Designing a nanobody against TerB

The target is the tellurite resistance protein TerB from Myxococcota, possibly just one domain of it. The site is mostly helical, with some adjoining loop, and mixes nonpolar side chains with arginines.

Target sequence: MSADKQVLESLAFLYLTFGHSTDGQLAADEMRLLAAKLREWAPDTELGDIGELLRSTVASYKAADDKLGEARKITTGLKGTLDDEQLRKVLTDLESIAEADGKVVDEEKAFIEETRAGWF

The starting binder is a nanobody (VHH) of 118 residues: QVQLQESGGGLVQPGGSLRLSCAASGSTSSILFIGWYRQVPGKERELVATITSGDLTAFADSARGRFTISRGNAKNTVYLQMNNLKPEDTAVYYCWSDGGRSPSSETWGQGTQVTVSS

Residues are numbered sequentially along each chain, not by an antibody scheme. All structures and binding effects here are computer predictions, not laboratory measurements. Each variant is made from, and compared with, the best design so far, called the incumbent. Edits are always to the binder, and target residues are marked as such.

1. S29T/D98T. S29 in CDR1 has no steady contact, while D98 in CDR3 forms a salt bridge with target R39. Against the incumbent, the pair is predicted to make a much poorer binder. No reliable pose emerges. Threonine cannot supply the charge for that bridge, a plausible cause, though S29T may contribute.

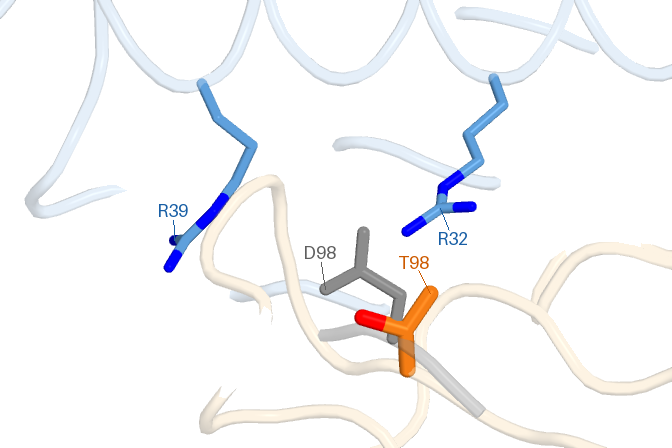
D98T beside target R32 and R39, with the old side chain gray, the new one orange and target residues blue. Here and below, any dashes link polar atoms that lie close in one sampled model; the description keeps to bonds found in a majority of the models.

2. S29I/R101V. S29 is again the starting point in CDR1, and R101 in CDR3 only brushes target R39. By the model's reckoning, this variant binds more weakly than the incumbent. Its placement is uncertain, and the sparse original contacts do not explain the loss.

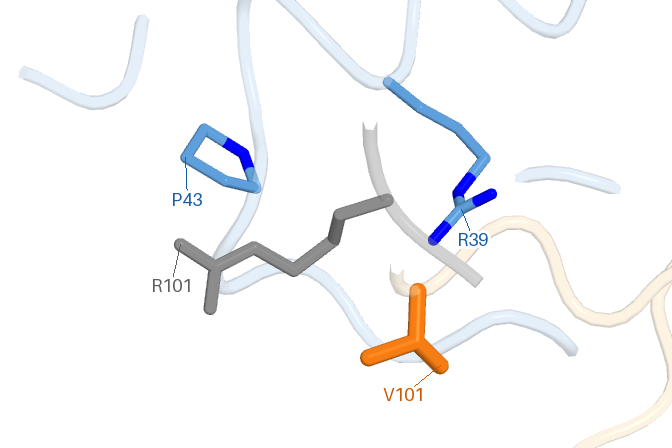
R101V with target R39 and P43.

3. D55W/L56M. In CDR2, D55 grazes target R55, and L56 packs against target M31, L54 and V58. Once these edits are made, the binder is expected to grip far more loosely than the incumbent. The model cannot place it confidently. Flexible methionine may fit the nonpolar patch less well, or tryptophan may be too bulky.

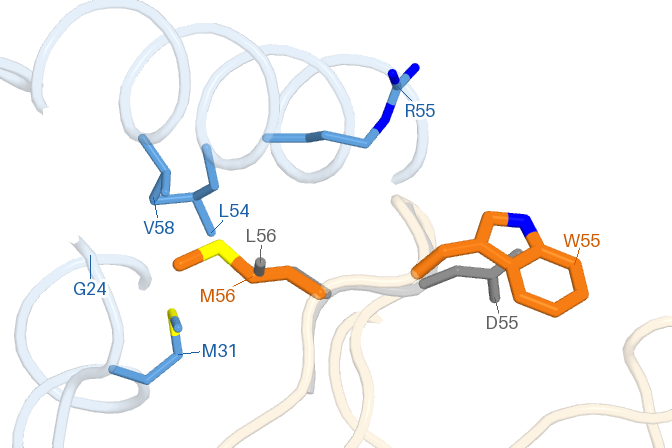
L56M and D55W with target M31, L54, R55 and V58.

4. L56N/W96F. L56 sits on that same patch, and W96 in CDR3 lies against target R32. The variant's affinity is estimated to be far below the incumbent's. No dependable pose is found. Polar asparagine probably suits the patch poorly, and phenylalanine offers the arginine a smaller aromatic face.

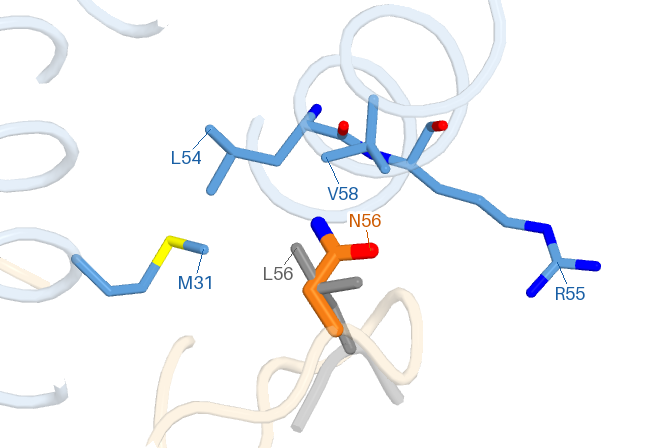
L56N with target M31, L54, R55 and V58.

5. S53F/L56Y. S53 in CDR2 hydrogen-bonds to the backbone of target L47, and L56 covers the nonpolar patch. These edits are predicted to leave a much poorer binder than the incumbent. The complex has no convincing pose. Phenylalanine lacks serine's hydroxyl, and either new ring could crowd the interface.

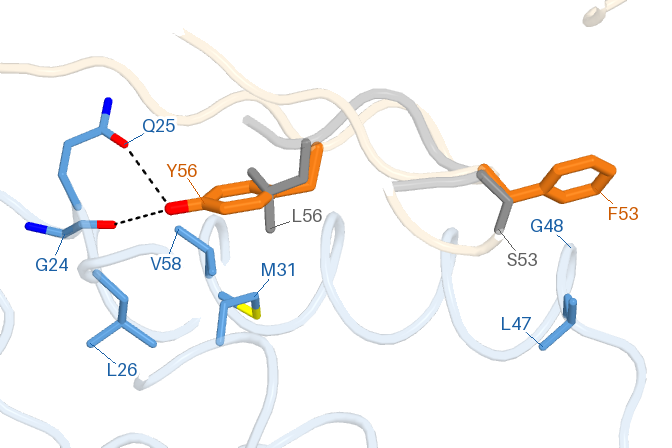
L56Y and S53F with target residues including M31, L47 and V58.

6. S30N/A58G. S30 in CDR1 grazes target L47, and A58 in CDR2 packs against target A28 and M31. The model rates this variant a weaker binder than the incumbent. N30 still grazes target L47, but G58 only skims target L26 and M31, suggesting that alanine's methyl group fills useful space. Elsewhere, G54 loses its backbone hydrogen bond to target R55, D98 switches its salt bridge from target R39 to R32, and R101 comes near the like-charged target R39.

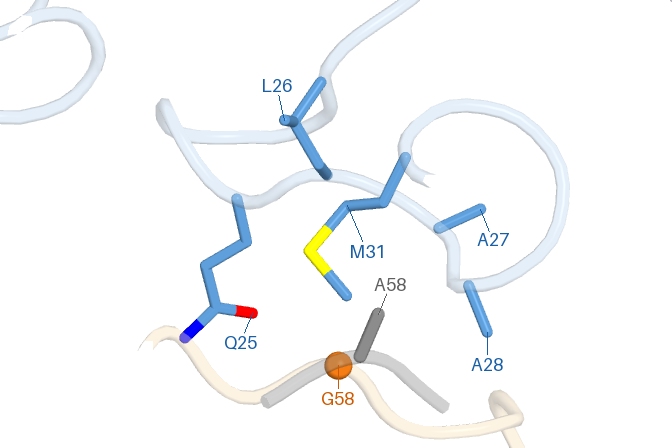
A58G with target Q25, L26, A27, A28 and M31.

7. I31N/G99S. I31 in CDR1 lightly touches target L47, and G99 in CDR3 lightly touches target R39 and L47. With these edits, the binder is expected to grip more tightly than the incumbent. N31 has no steady contact, and S99 only grazes target L47. D98 moves its bridge to target R32, but it also does so in variant 6, so the contacts do not explain the gain. Both edits are carried forward in the new incumbent.

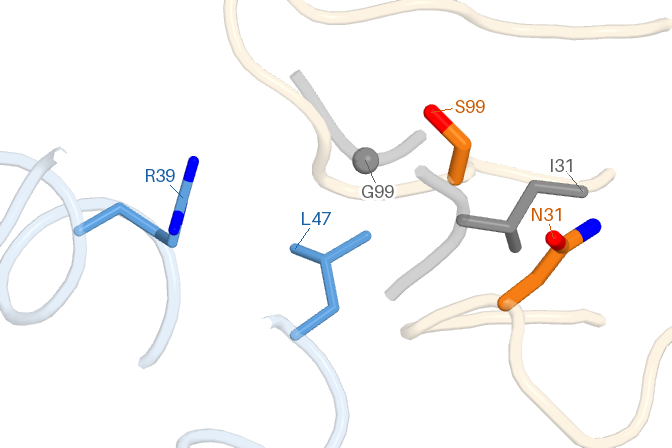
G99S and I31N with target R39 and L47.

8. G54Q/F59I. G54 in CDR2 now just skims target G51 and R55, while F59 makes a backbone-to-backbone hydrogen bond with target A28. Estimated affinity is lower than the incumbent's. Q54 packs against target G51, E52 and R55, but I59 loses the hydrogen bond and only brushes target L26, A27 and A28. The added packing may fail to make up for that lost bond.

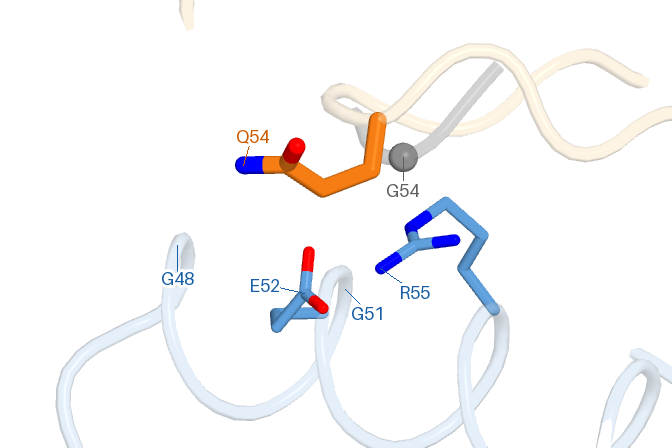
G54Q with target G48, G51, E52 and R55.

9. F33Y/F59M. F33 in CDR1 packs against target M31, R32 and A35, and F59 holds the backbone bond to target A28. The prediction is a much poorer binder than the incumbent. No trustworthy pose results. Tyrosine's hydroxyl may find no room against the helix, although the loss of the ring at 59 could also matter.

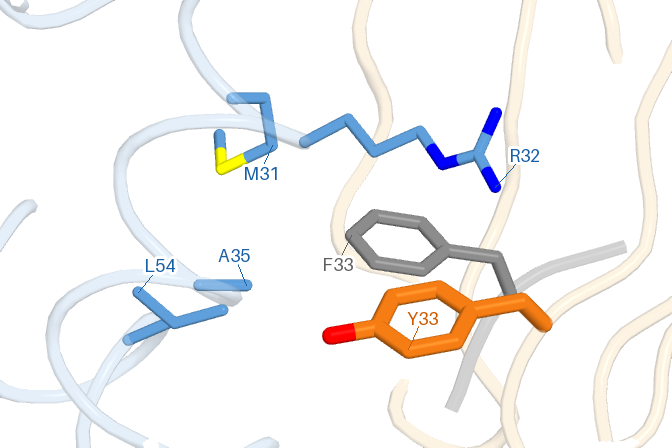
F33Y with target M31, R32, A35 and L54, the variant laid onto the earlier design's pose.

10. D98N/R101T. D98 now bridges to target R32, and R101 grazes target R39 and L47. By the model's reckoning, the variant binds far more weakly than the incumbent. N98 has no steady contact, and T101 only brushes target R39. Asparagine keeps aspartate's shape without its charge, so, as in variant 1, the missing charge is a likely but unisolated cause.

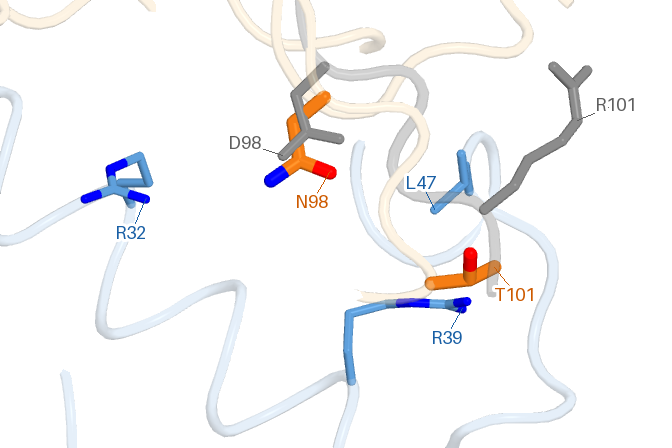
D98N and R101T with target R32, R39 and L47.

11. S53D/L56I. In this incumbent, S53 lightly touches target L47, G48 and G51, and L56 packs against target L54, R55 and V58. The edited binder is expected to grip much more loosely. Its position cannot be assigned with confidence. A charge close to the target backbone may be costly, as may isoleucine's branching near its own backbone.

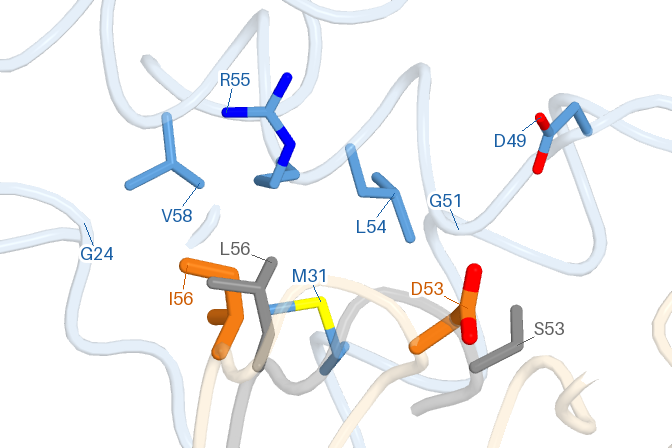
L56I and S53D with target residues including M31, G51, L54, R55 and V58.

12. L56I/T57D. L56 has the contacts just described, and its neighbour T57 has no steady ones. Affinity is estimated to be far lower than the incumbent's. I56 packs against target M31 and R55 but gives up target L54 and V58, while D57 finds no lasting partner. This suggests that shape matters at 56 as well as nonpolar character, though both isoleucine variants also add an aspartate.

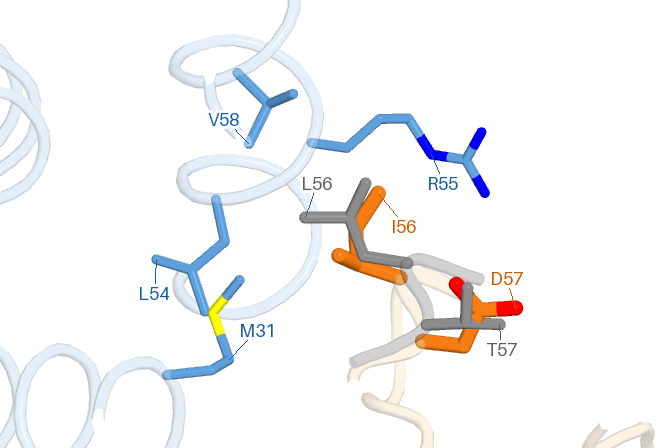
L56I and T57D with target M31, L54, R55 and V58.

13. F59Y/E106D. F59 bonds through its backbone to target A28, and E106 in CDR3 forms a salt bridge with target R32. Predicted binding is essentially unchanged from the incumbent's. Both interactions survive, and binder L32 gains packing on target L47. Keeping the ring and the charge probably makes these edits tolerable. Neither is carried forward.

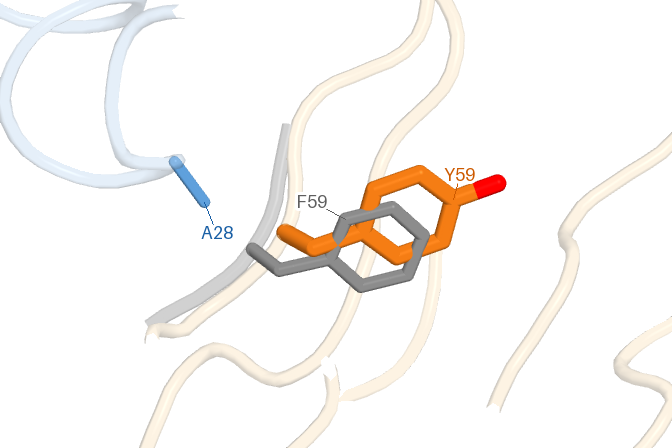
F59Y with target A28.

14. F33Y/A58L. F33 rests on target M31, R32 and A35, and A58 on target A28 and M31. The model judges this variant a far weaker binder than the incumbent. It yields no reliable pose. Both edits enlarge closely packed side chains, so crowding is a reasonable guess. Tyrosine at 33 now appears in two heavy losses, though never alone.

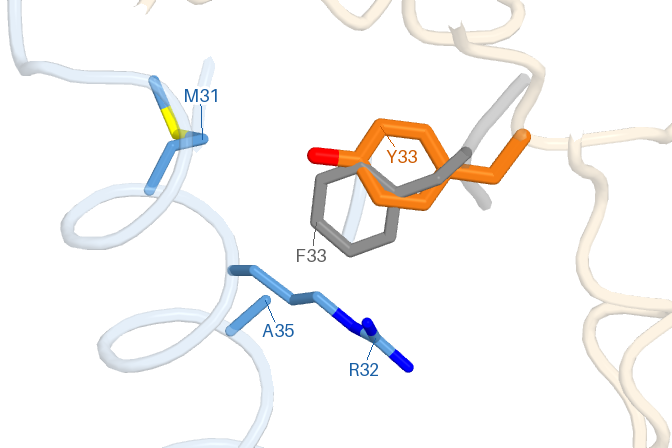
F33Y with target M31, R32 and A35, the variant laid onto the earlier design's pose.

15. F33L/S99G. F33 lies on the same helix residues, and S99, here returned to glycine, grazes target L47. After these edits, the binder is expected to grip more tightly than the incumbent. L33 packs against target R32 and A35, G99 still grazes target L47, and binder L32 gains packing on target A35, R39 and L47. A smaller residue at 33 may let its neighbour settle closer, though the restored glycine could help too. This variant becomes the incumbent.

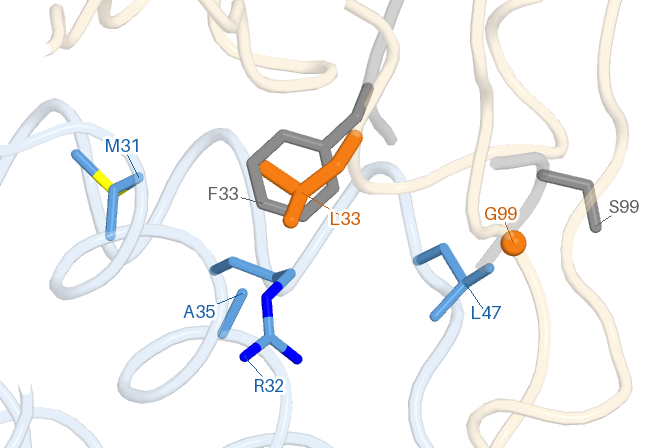
F33L and S99G with target M31, R32, A35 and L47.

16. S30Y/T50F. S30 brushes target L47, and T50 in CDR2 packs against target A28 and M31. The variant's estimated affinity is far below the incumbent's. The pose shifts, and neither new ring makes steady contact. Binder L32 loses its packing on target A35, and R101 its packing on target P43. A ring in threonine's small space may push the binder out of position.

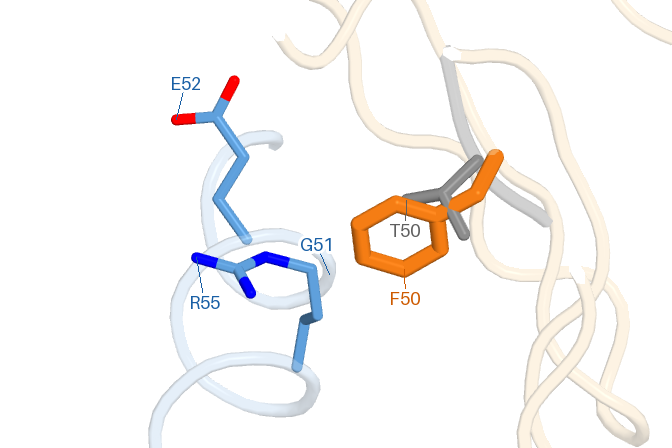
T50F with target G51, E52 and R55, the old binder laid onto the new pose.

17. L32F/S53G. Binder L32 packs against target A35, R39, L47 and I50, and S53 hydrogen-bonds to the backbone of target L47. Against the incumbent, these edits are predicted to give a much poorer binder. F32 merely grazes target L47, and G53 target G51. L56 also loses its packing on target R55, and R101 its packing and hydrogen bond with target P43. The ring probably fits leucine's niche badly, and glycine has no hydroxyl to offer.

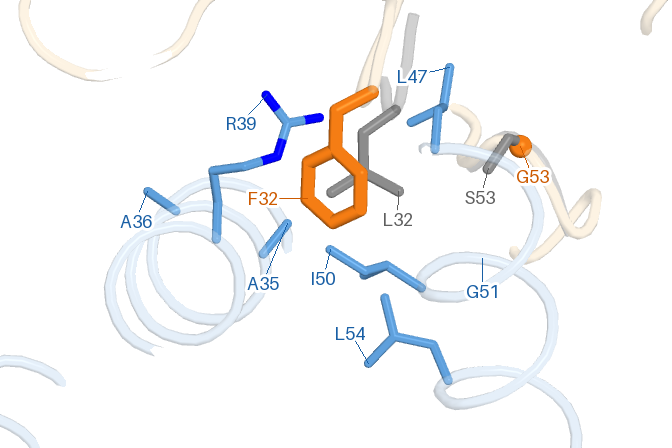
L32F and S53G with target residues including A35, R39, L47, I50 and G51.

18. L32V/L33I. L32 occupies that niche, and L33 packs against target R32 and A35. By the model's reckoning, the variant is a far weaker binder than the incumbent. V32 keeps target L47 and I50 but loses A35 and R39, while I33 trades target R32 for M31. T50 no longer packs on target M31, nor L56 on target R55. Valine seems too short, and branching near the backbone may disturb the fit at either position.

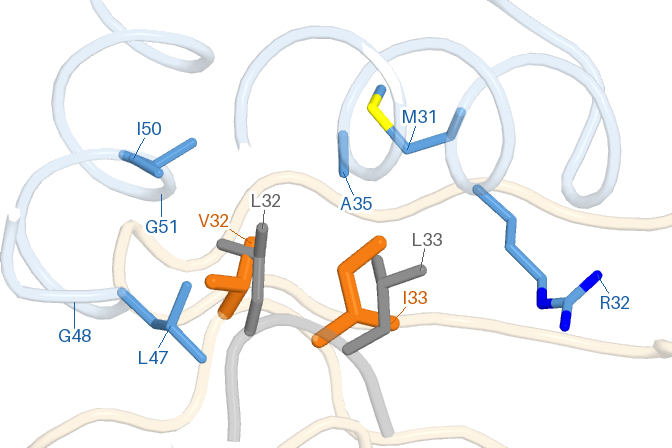
L32V and L33I with target residues including M31, R32, A35, L47 and I50.

The best design overall is variant 15, which differs from the start only by I31N/F33L, since position 99 is back to glycine. It is predicted to bind far better than the starting nanobody, with moderate confidence in the interface.

Final sequence: QVQLQESGGGLVQPGGSLRLSCAASGSTSSNLLIGWYRQVPGKERELVATITSGDLTAFADSARGRFTISRGNAKNTVYLQMNNLKPEDTAVYYCWSDGGRSPSSETWGQGTQVTVSS

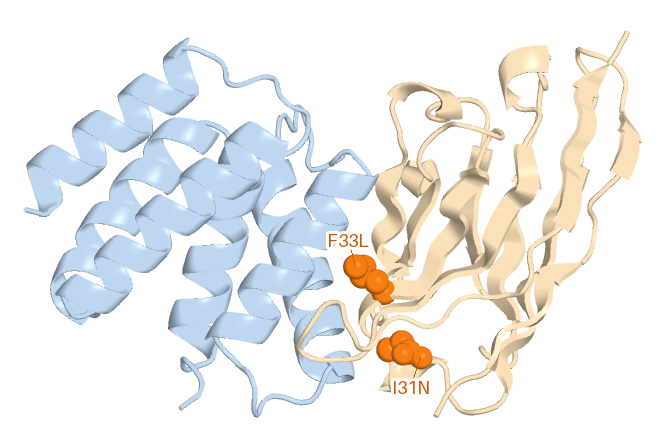
The final complex, with the target pale blue, the binder pale orange and the side chains that differ from the start as orange spheres.

What does this target want? Because the edits come in pairs, preferences at single positions remain inferences. The predictions favor leucines at the core of the interface: L32 against target A35, R39, L47 and I50, L33 against target R32 and A35, and L56 across target M31, L54, R55 and V58. Small residues, T50, T52 and A58, gather around target M31, while the binder's framework L47 meets target A28 and R32, and W96 lies against target R32. Asparagine at 31 is part of the favored design, for reasons the contacts leave open.

The predictions also favor a negative charge at 98, which pairs with target R39 in the final design, and a small hydroxyl side chain at 53 for the backbone of target L47. The backbones of G54, F59 and G100 bond to target R55, A28 and R39 respectively, and R101 bonds to the backbone of target P43. Either phenylalanine or tyrosine appears acceptable at 59.

The changes to avoid, on these predictions, are removing the charge at 98, adding bulk at 50 or 58, stripping the methyl from 58, placing tyrosine at 33, and replacing S53 or the leucines at 32 and 56, even with close chemical relatives.